The target is an endonuclease from Bacteria candidate phyla, possibly a single domain of it.

Target sequence: MYYVYVIKSVGEDWYYVGLTNNVNKRLHQHNLAQSTSTKAHSPFKLIYSKSFTDRMSARDYEKFLKIHSNKEKLIKSLQIAEVAKW

Starting minibinder: SRKERKRIAEELIDKIEQLYDDYDDLVDQPEIADLFDKAHAAAEKADVENFNIYYDRLVEILKERQ

In silico complex, binder last:
Amino acid sequence: MYYVYVIKSVGEDWYYVGLTNNVNKRLHQHNLAQSTSTKAHSPFKLIYSKSFTDRMSARDYEKFLKIHSNKEKLIKSLQIAEVAKW
Amino acid sequence: SRKERKRIAEELIDKIEQLYDDYDDLVDQPEIADLFDKAHAAAEKADVENFNIYYDRLVEILKERQ
Repeated sequence: MYYVYVIKSVGEDWYYVGLTNNVNKRLHQHNLAQSTSTKAHSPFKLIYSKSFTDRMSARDYEKFLKIHSNKEKLIKSLQIAEVAKW
Repeated sequence: SRKERKRIAEELIDKIEQLYDDYDDLVDQPEIADLFDKAHAAAEKADVENFNIYYDRLVEILKERQ
């Protein structure tokens, strides 16, 4: 089982899209400031994950989300969903 | 043993996921993506010999292209 995930910096408006087989473990590793791509923006919270049965499908979705406009649409939809829960 | 194989697989997966995140801007290149797929497959099988082949090649090509 593979996951495409999005983490948000707690302290700033900064997001990272990643791919992992274990979201909780990888989030913890990001929060230990061990990844050069994300360490300057730690700590993080998980805001999205989607599961896939194979890595190629997850990789395709990760590439889709790394396109700036697709990432922004997802983030906006998550913010709307949070407001709608009220 | 099964327990040792699982521990090896987890260690190799951690290693390859770290490399993937460190070179996030290069992982979309087809040759690099293919090697990551092969390294992941070897890691899941605890296949240390093949993992090291793919991992070492990845490090070489990533250094060339960064």

All structures and effects of sequence changes described here are computed predictions, not measurements.

## Variant 1: Q18→D

Problem: Q18, in the binder's first helix, hydrogen-bonds to the backbone of target Q34. What does a shorter, acidic side chain do here?

Solution: The swap is predicted to be advantageous. D18 forms a salt bridge with target R26, probably a better match than the neutral bond it replaces. This variant becomes the parent, the design on which further swaps are made.

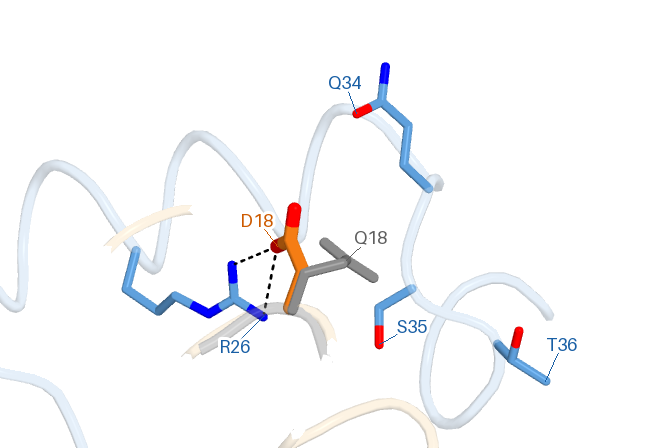
Q18→D near target R26 and Q34, with the old side chain gray, the new one orange and target residues blue. Throughout, dashed lines are the polar contacts of just the one model drawn; a bond that most other predictions lack is treated as absent in the text.

## Variant 2: D24→V

Problem: Binder loop residue D24 rests against target Y16 and pairs with K66, but lies near the like-charged E62. How does nonpolar valine compare?

Solution: Valine is predicted to be damaging. It finds no lasting partner, the binder shifts, and bonds to target T20, K25 and Q29 disappear. Aspartate's contacts apparently outweigh any repulsion. The parent stays.

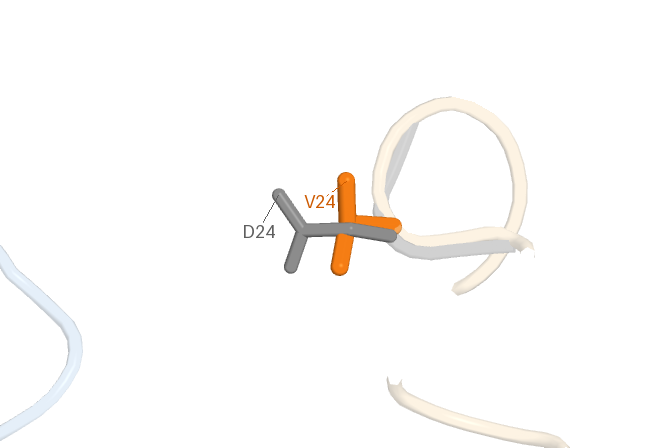
D24→V, with the parent overlaid on the variant and no target residue near enough to draw.

## Variant 3: D14→E

Problem: The binder's first-helix D14 forms a salt bridge with target K25 and a hydrogen bond with Q29. What happens when the acid grows by one carbon?

Solution: The change is predicted to be very damaging and is dropped. No reliable binding arrangement emerges, so contacts cannot explain why, but keeping the charge is evidently not enough.

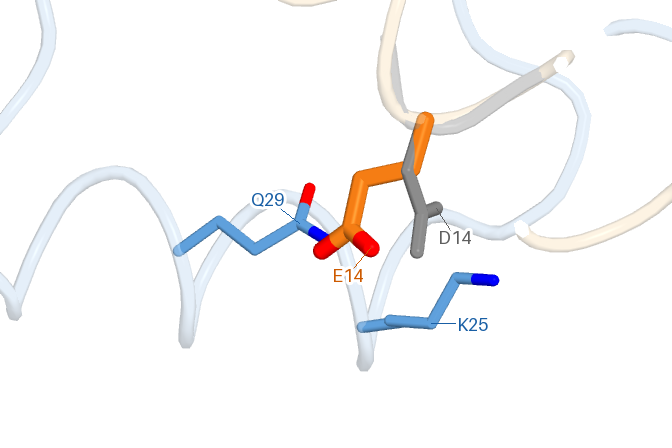
D14→E on the parent's pose, with target K25 and Q29.

## Variant 4: D21→F

Problem: Binder D21, also in the first helix, bonds to and rests against target Y16, pairs with R26 and reaches S37 through its backbone. What comes of substituting an aromatic ring?

Solution: Phenylalanine is predicted to be advantageous, giving a new parent. It nestles against target R26, Q29, H30, Q34 and S35, polar residues whose carbon atoms probably offer a good surface for a ring. The binder shifts: its D14 releases target K25 and Q29, while D18 picks up K25.

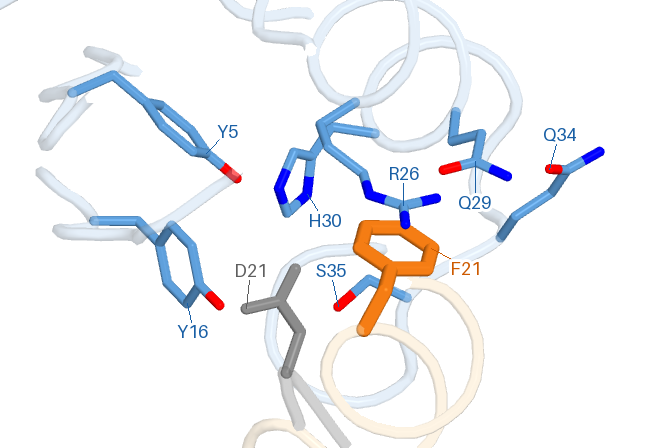
D21→F among target Y16, R26, Q29, H30, Q34 and S35.

## Variant 5: D28→A

Problem: In the binder's loop, D28 makes salt bridges with target R59 and K66. What follows from trimming it to alanine?

Solution: The prediction is that this is damaging, so D28 stays. Alanine holds no steady contact, and binder Y20 and V27 also lose their hydrogen bonds to target R59. The acid may position that arginine for its neighbors.

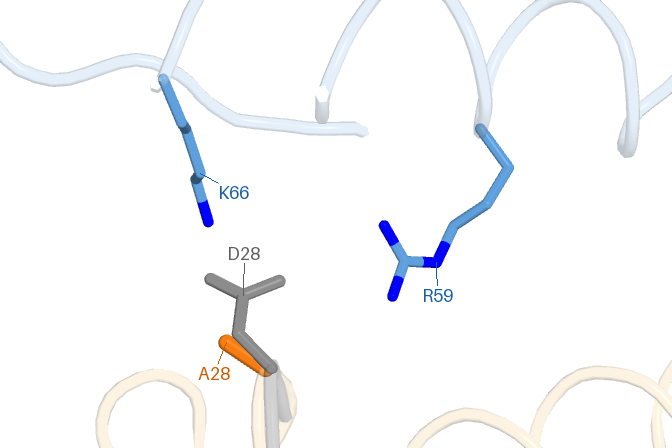
D28→A with target R59 and K66.

## Variant 6: D24→E

Problem: Binder D24 now lies against target Y16 and hydrogen-bonds to Y16, S35 and S37. How does a longer acid fare?

Solution: Glutamate is predicted to be severely damaging and is discarded. It keeps target Y16 but misses both serines, and binder E17 loses its hydrogen bonds to target T20 and N21. This site seems to need aspartate's short reach.

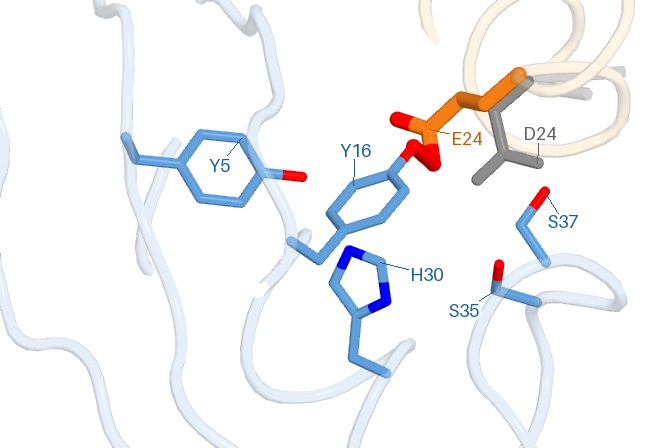
D24→E with target Y16, S35 and S37.

## Variant 7: F21→D and H40→F

Problem: Binder F21 covers the target patch around R26 and H30, while H40, in the second helix, leans on and hydrogen-bonds to target R55. What if 21 returns to aspartate and 40 becomes phenylalanine?

Solution: Together the swaps are predicted to be damaging, and the parent stands. D21 regains target Y16 and R26, F40 lies against R55, and binder D18 loses its bridge to target K25. Variant 4 suggests that removing F21 is costly, but this pair cannot show what F40 does alone.

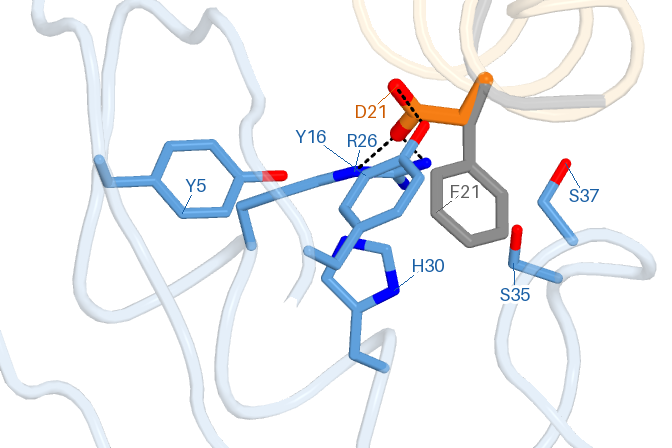
F21→D, with the parent overlaid on the variant, near target Y16, R26 and S37.

## Variant 8: F21→W

Problem: The binder's F21 ring touches target R26, Q29, H30, Q34 and S35. What does the larger tryptophan do there?

Solution: It is predicted to be highly damaging, so F21 remains. The binder finds no dependable placement, perhaps because the double ring is too big for the site.

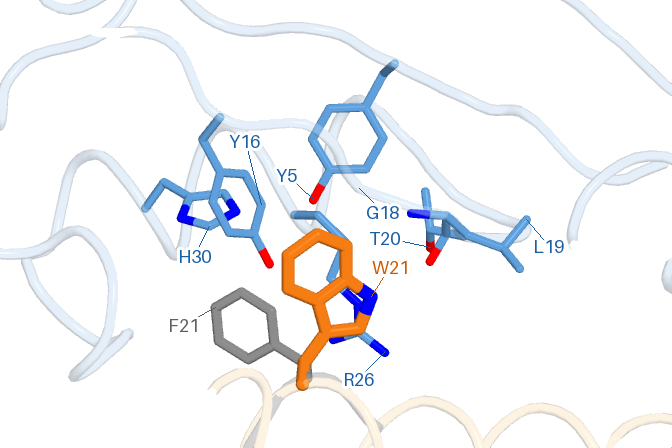
F21→W on the parent's pose, near target Y16, R26 and H30.

## Variant 9: F21→Y and A33→L

Problem: Binder F21 sits against the target's R26 and H30 patch, and second-helix A33 only grazes target R59. What is the effect of adding a hydroxyl at 21 and bulk at 33?

Solution: The pair is predicted to be very damaging and is set aside. No convincing complex forms. Either enlargement could crowd the interface, and their effects cannot be separated.

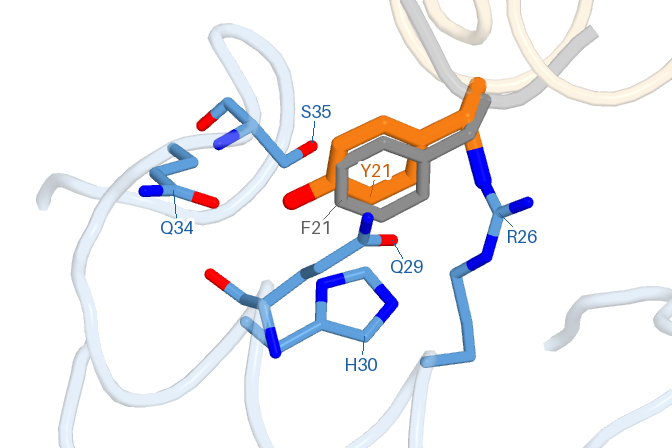
F21→Y with target R26, Q29, H30, Q34 and S35.

## Variant 10: D37→F

Problem: D37, in the binder's second helix, pairs with target R55 and touches M56. How does phenylalanine suit these neighbors?

Solution: A strongly damaging effect is predicted, and the parent is kept. The binder's position becomes uncertain. Rings can lie well against arginine and methionine, but there may be too little room here.

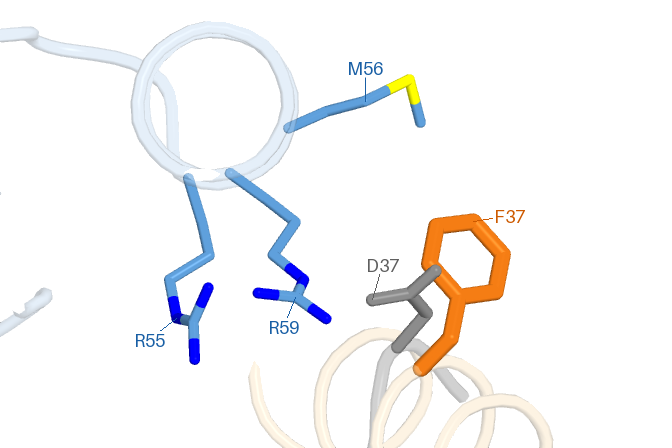
D37→F with target R55, M56 and R59.

## Variant 11: H40→W

Problem: Binder H40 rests on target R55 and hydrogen-bonds to it. What does tryptophan make of this position?

Solution: Tryptophan is predicted to be tolerated, with essentially no change, and is not adopted. It loses the hydrogen bond but lies against both target Y2 and R55. The added contact may just offset the costs of the lost bond and greater bulk.

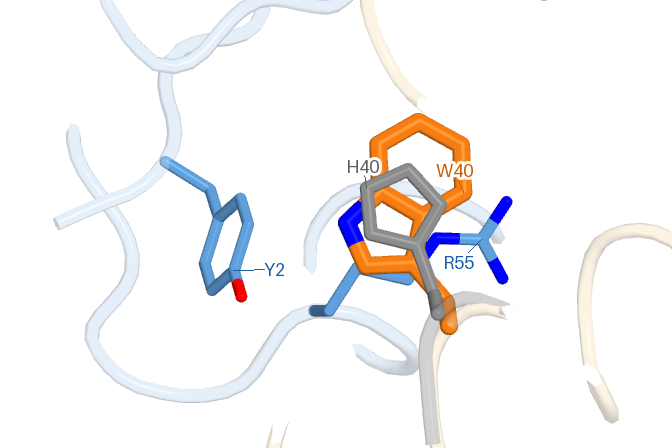
H40→W with target Y2 and R55.

## Variant 12: D37→E

Problem: Binder D37 contacts target R55 and M56. What happens if its charge stays and its side chain lengthens?

Solution: This is predicted to be severely damaging, and the variant is dropped. No trustworthy complex results. Since glutamate could still pair with arginine, size is the likelier difficulty, as with phenylalanine.

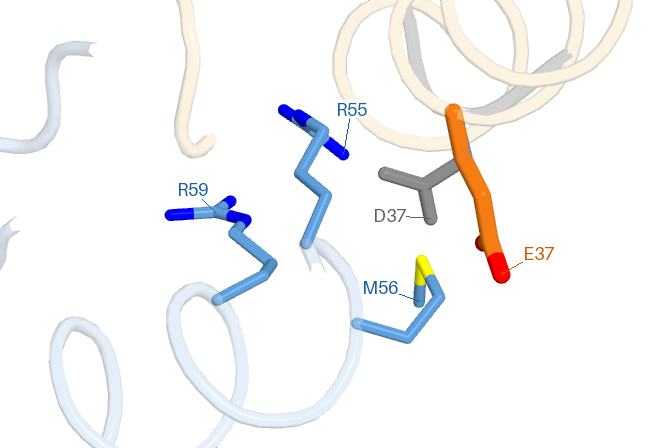
D37→E on the parent's pose, with target R55, M56 and R59.

## Variant 13: Y20→S

Problem: The binder's first-helix Y20 hydrogen-bonds to target R59 and E62. How does serine, a much smaller hydroxyl carrier, compare?

Solution: Serine is predicted to be damaging, so Y20 stays. S20 has no stable partner, and other binder residues lose bonds to target Y16, N21 and R59. Tyrosine's ring probably supplies the reach its hydroxyl needs.

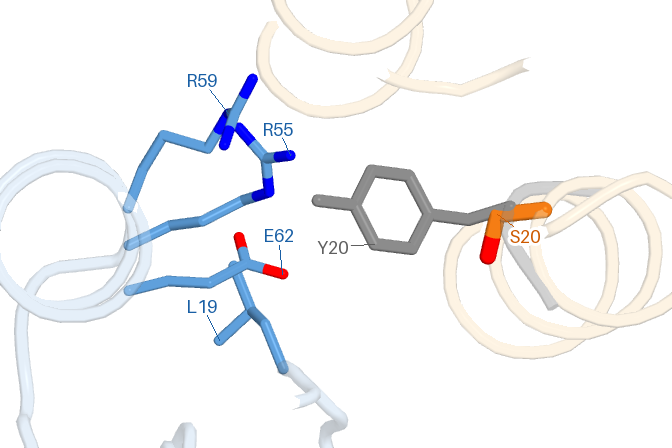
Y20→S with target L19, R59 and E62.

## Variant 14: F21→M and D37→A

Problem: Binder F21 covers the target's R26 and H30 patch, and D37 pairs with target R55. What results from a flexible methionine at 21 and a small alanine at 37?

Solution: The combination is predicted to be highly damaging and goes no further. Without a credible binding arrangement, there are no contacts to show which swap is responsible.

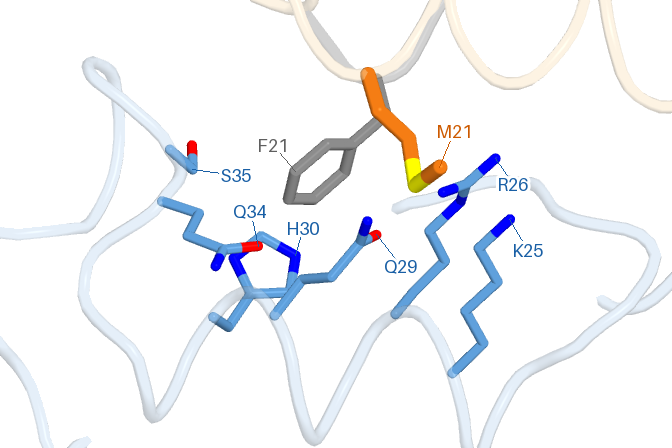
F21→M on the parent's pose, near target R26, Q29 and H30.

## Variant 15: A33→K and H40→R

Problem: Binder A33 brushes target R59, and H40 bonds to target R55. What do two long, basic side chains do here?

Solution: They are predicted to be very damaging, leaving the parent in place. The binder sits differently, with K33 lacking a steady partner and R40 just grazing target T36. Repulsion from the target's arginines is plausible, though neither swap is tested alone.

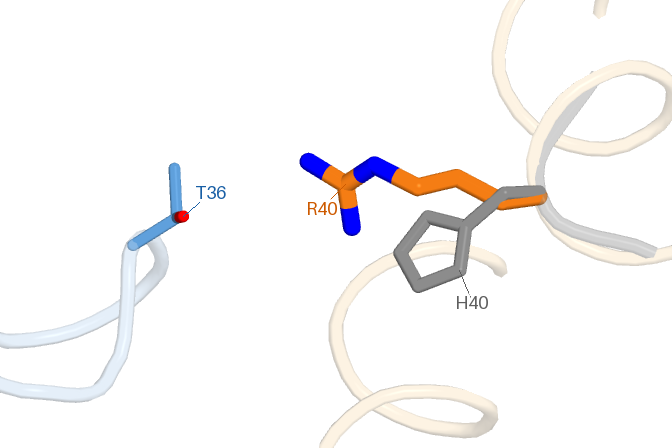
H40→R, with the parent overlaid on the variant, near target T36.

## Variant 16: H40→F

Problem: Binder H40 still leans on and bonds to target R55. What does phenylalanine do here when F21 is retained?

Solution: The swap is predicted to be strongly advantageous and makes the new parent. F40 lies against target Y2 and R55, as tryptophan does, but its smaller, nonpolar ring presumably fits better. This points to F21→D as the liability in variant 7.

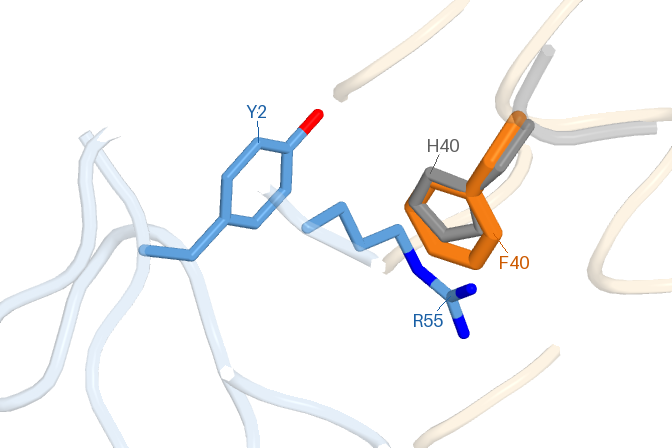
H40→F with target Y2 and R55.

## Variant 17: E17→D and D37→S

Problem: The binder's first-helix E17 bonds to target T20, N21 and R26, while D37 contacts target R55 and M56. What if both shrink?

Solution: The pair is predicted to be advantageous and is carried forward. D17 keeps most of glutamate's contacts, including the R26 salt bridge, and S37 has no steady partner. Binder I13 gains contact with target Y2 and N21, and binder D14 bonds to N21, although D24 loses target S35. The first helix may settle closer, but neither swap can be credited alone.

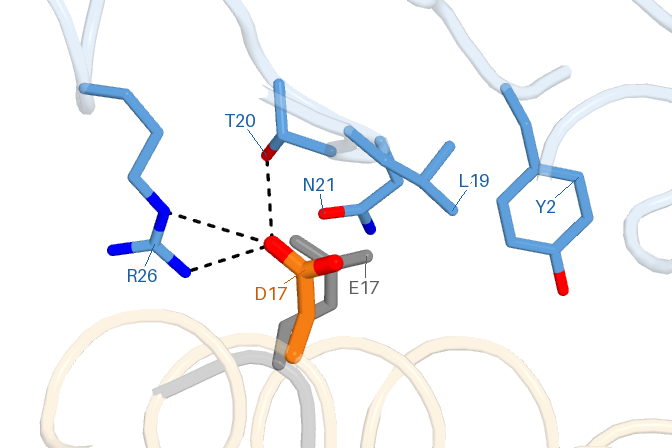
E17→D with target T20, N21 and R26.

## Variant 18: F21→N

Problem: Binder F21 now rests against target R26, Q29, H30 and S35. How does small, polar asparagine compare?

Solution: Asparagine is predicted to be severely damaging, so the parent is retained. The binder takes a different position, with its residue 21 bonding to target Y16, K66 and the V17 backbone. These bonds apparently cannot replace the ring's fit.

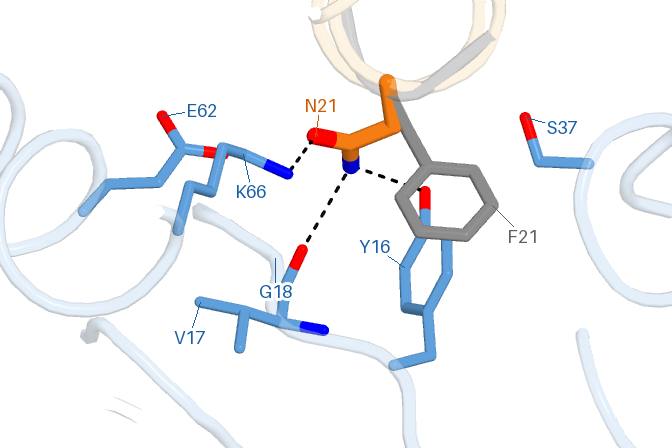
F21→N, with the parent overlaid on the variant, near target Y16, V17 and K66.

## Variant 19: D24→P and D28→L

Problem: In the binder's loop, D24 bonds to target Y16 and S37, and D28 pairs with target R59 and K66. What happens when both become nonpolar?

Solution: The prediction is a very damaging change, and it is not kept. P24 merely rests on target S37, and L28 skims R59. The lost polar bonds probably explain this, in line with variants 2 and 5, though each swap's share is unknown.

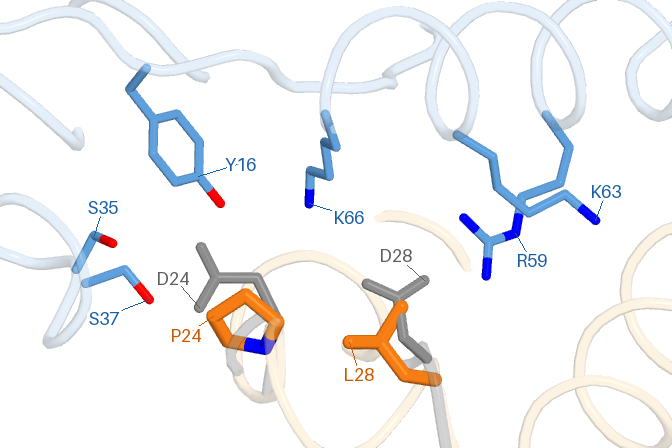
D24→P and D28→L with target Y16, S37, R59 and K66.

## What the target favors

The best design overall is variant 17, which carries E17→D, Q18→D, D21→F, D37→S and H40→F. It is predicted to be far better than the start, with a confidently modelled interface.

Final sequence: SRKERKRIAEELIDKIDDLYFDYDDLVDQPEIADLFSKAFAAAEKADVENFNIYYDRLVEILKERQ

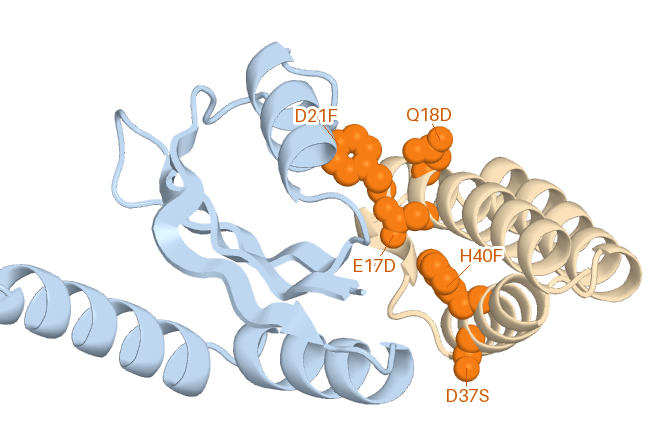
The final complex, with the target pale blue, the binder pale orange and side chains that differ from the start as orange spheres.

The predictions favor two phenylalanines on the binder: F21 against target R26, Q29, H30 and S35, and F40 against target Y2 and R55. Tryptophan brings no gain at 40, and no other residue tried at 21 does as well.

Around these rings, they favor short acids. Binder D17 and D18 serve target R26, with D18 also reaching K25. Binder D24 bonds to target Y16 and S37, and D28 pairs with target R59 and K66. Binder Y20 provides a long-reaching hydroxyl for target R59 and E62, while I13, D14 and E44 add contacts around target Y2 and N21. Position 37 can do without its salt bridge, at least as serine alongside D17.

The predictions argue against lengthening aspartate to glutamate at binder positions 14, 24 or 37, placing a ring at 37, shortening Y20 or removing the loop's acids. They also disfavor putting basic residues at both 33 and 40, opposite the target's arginines.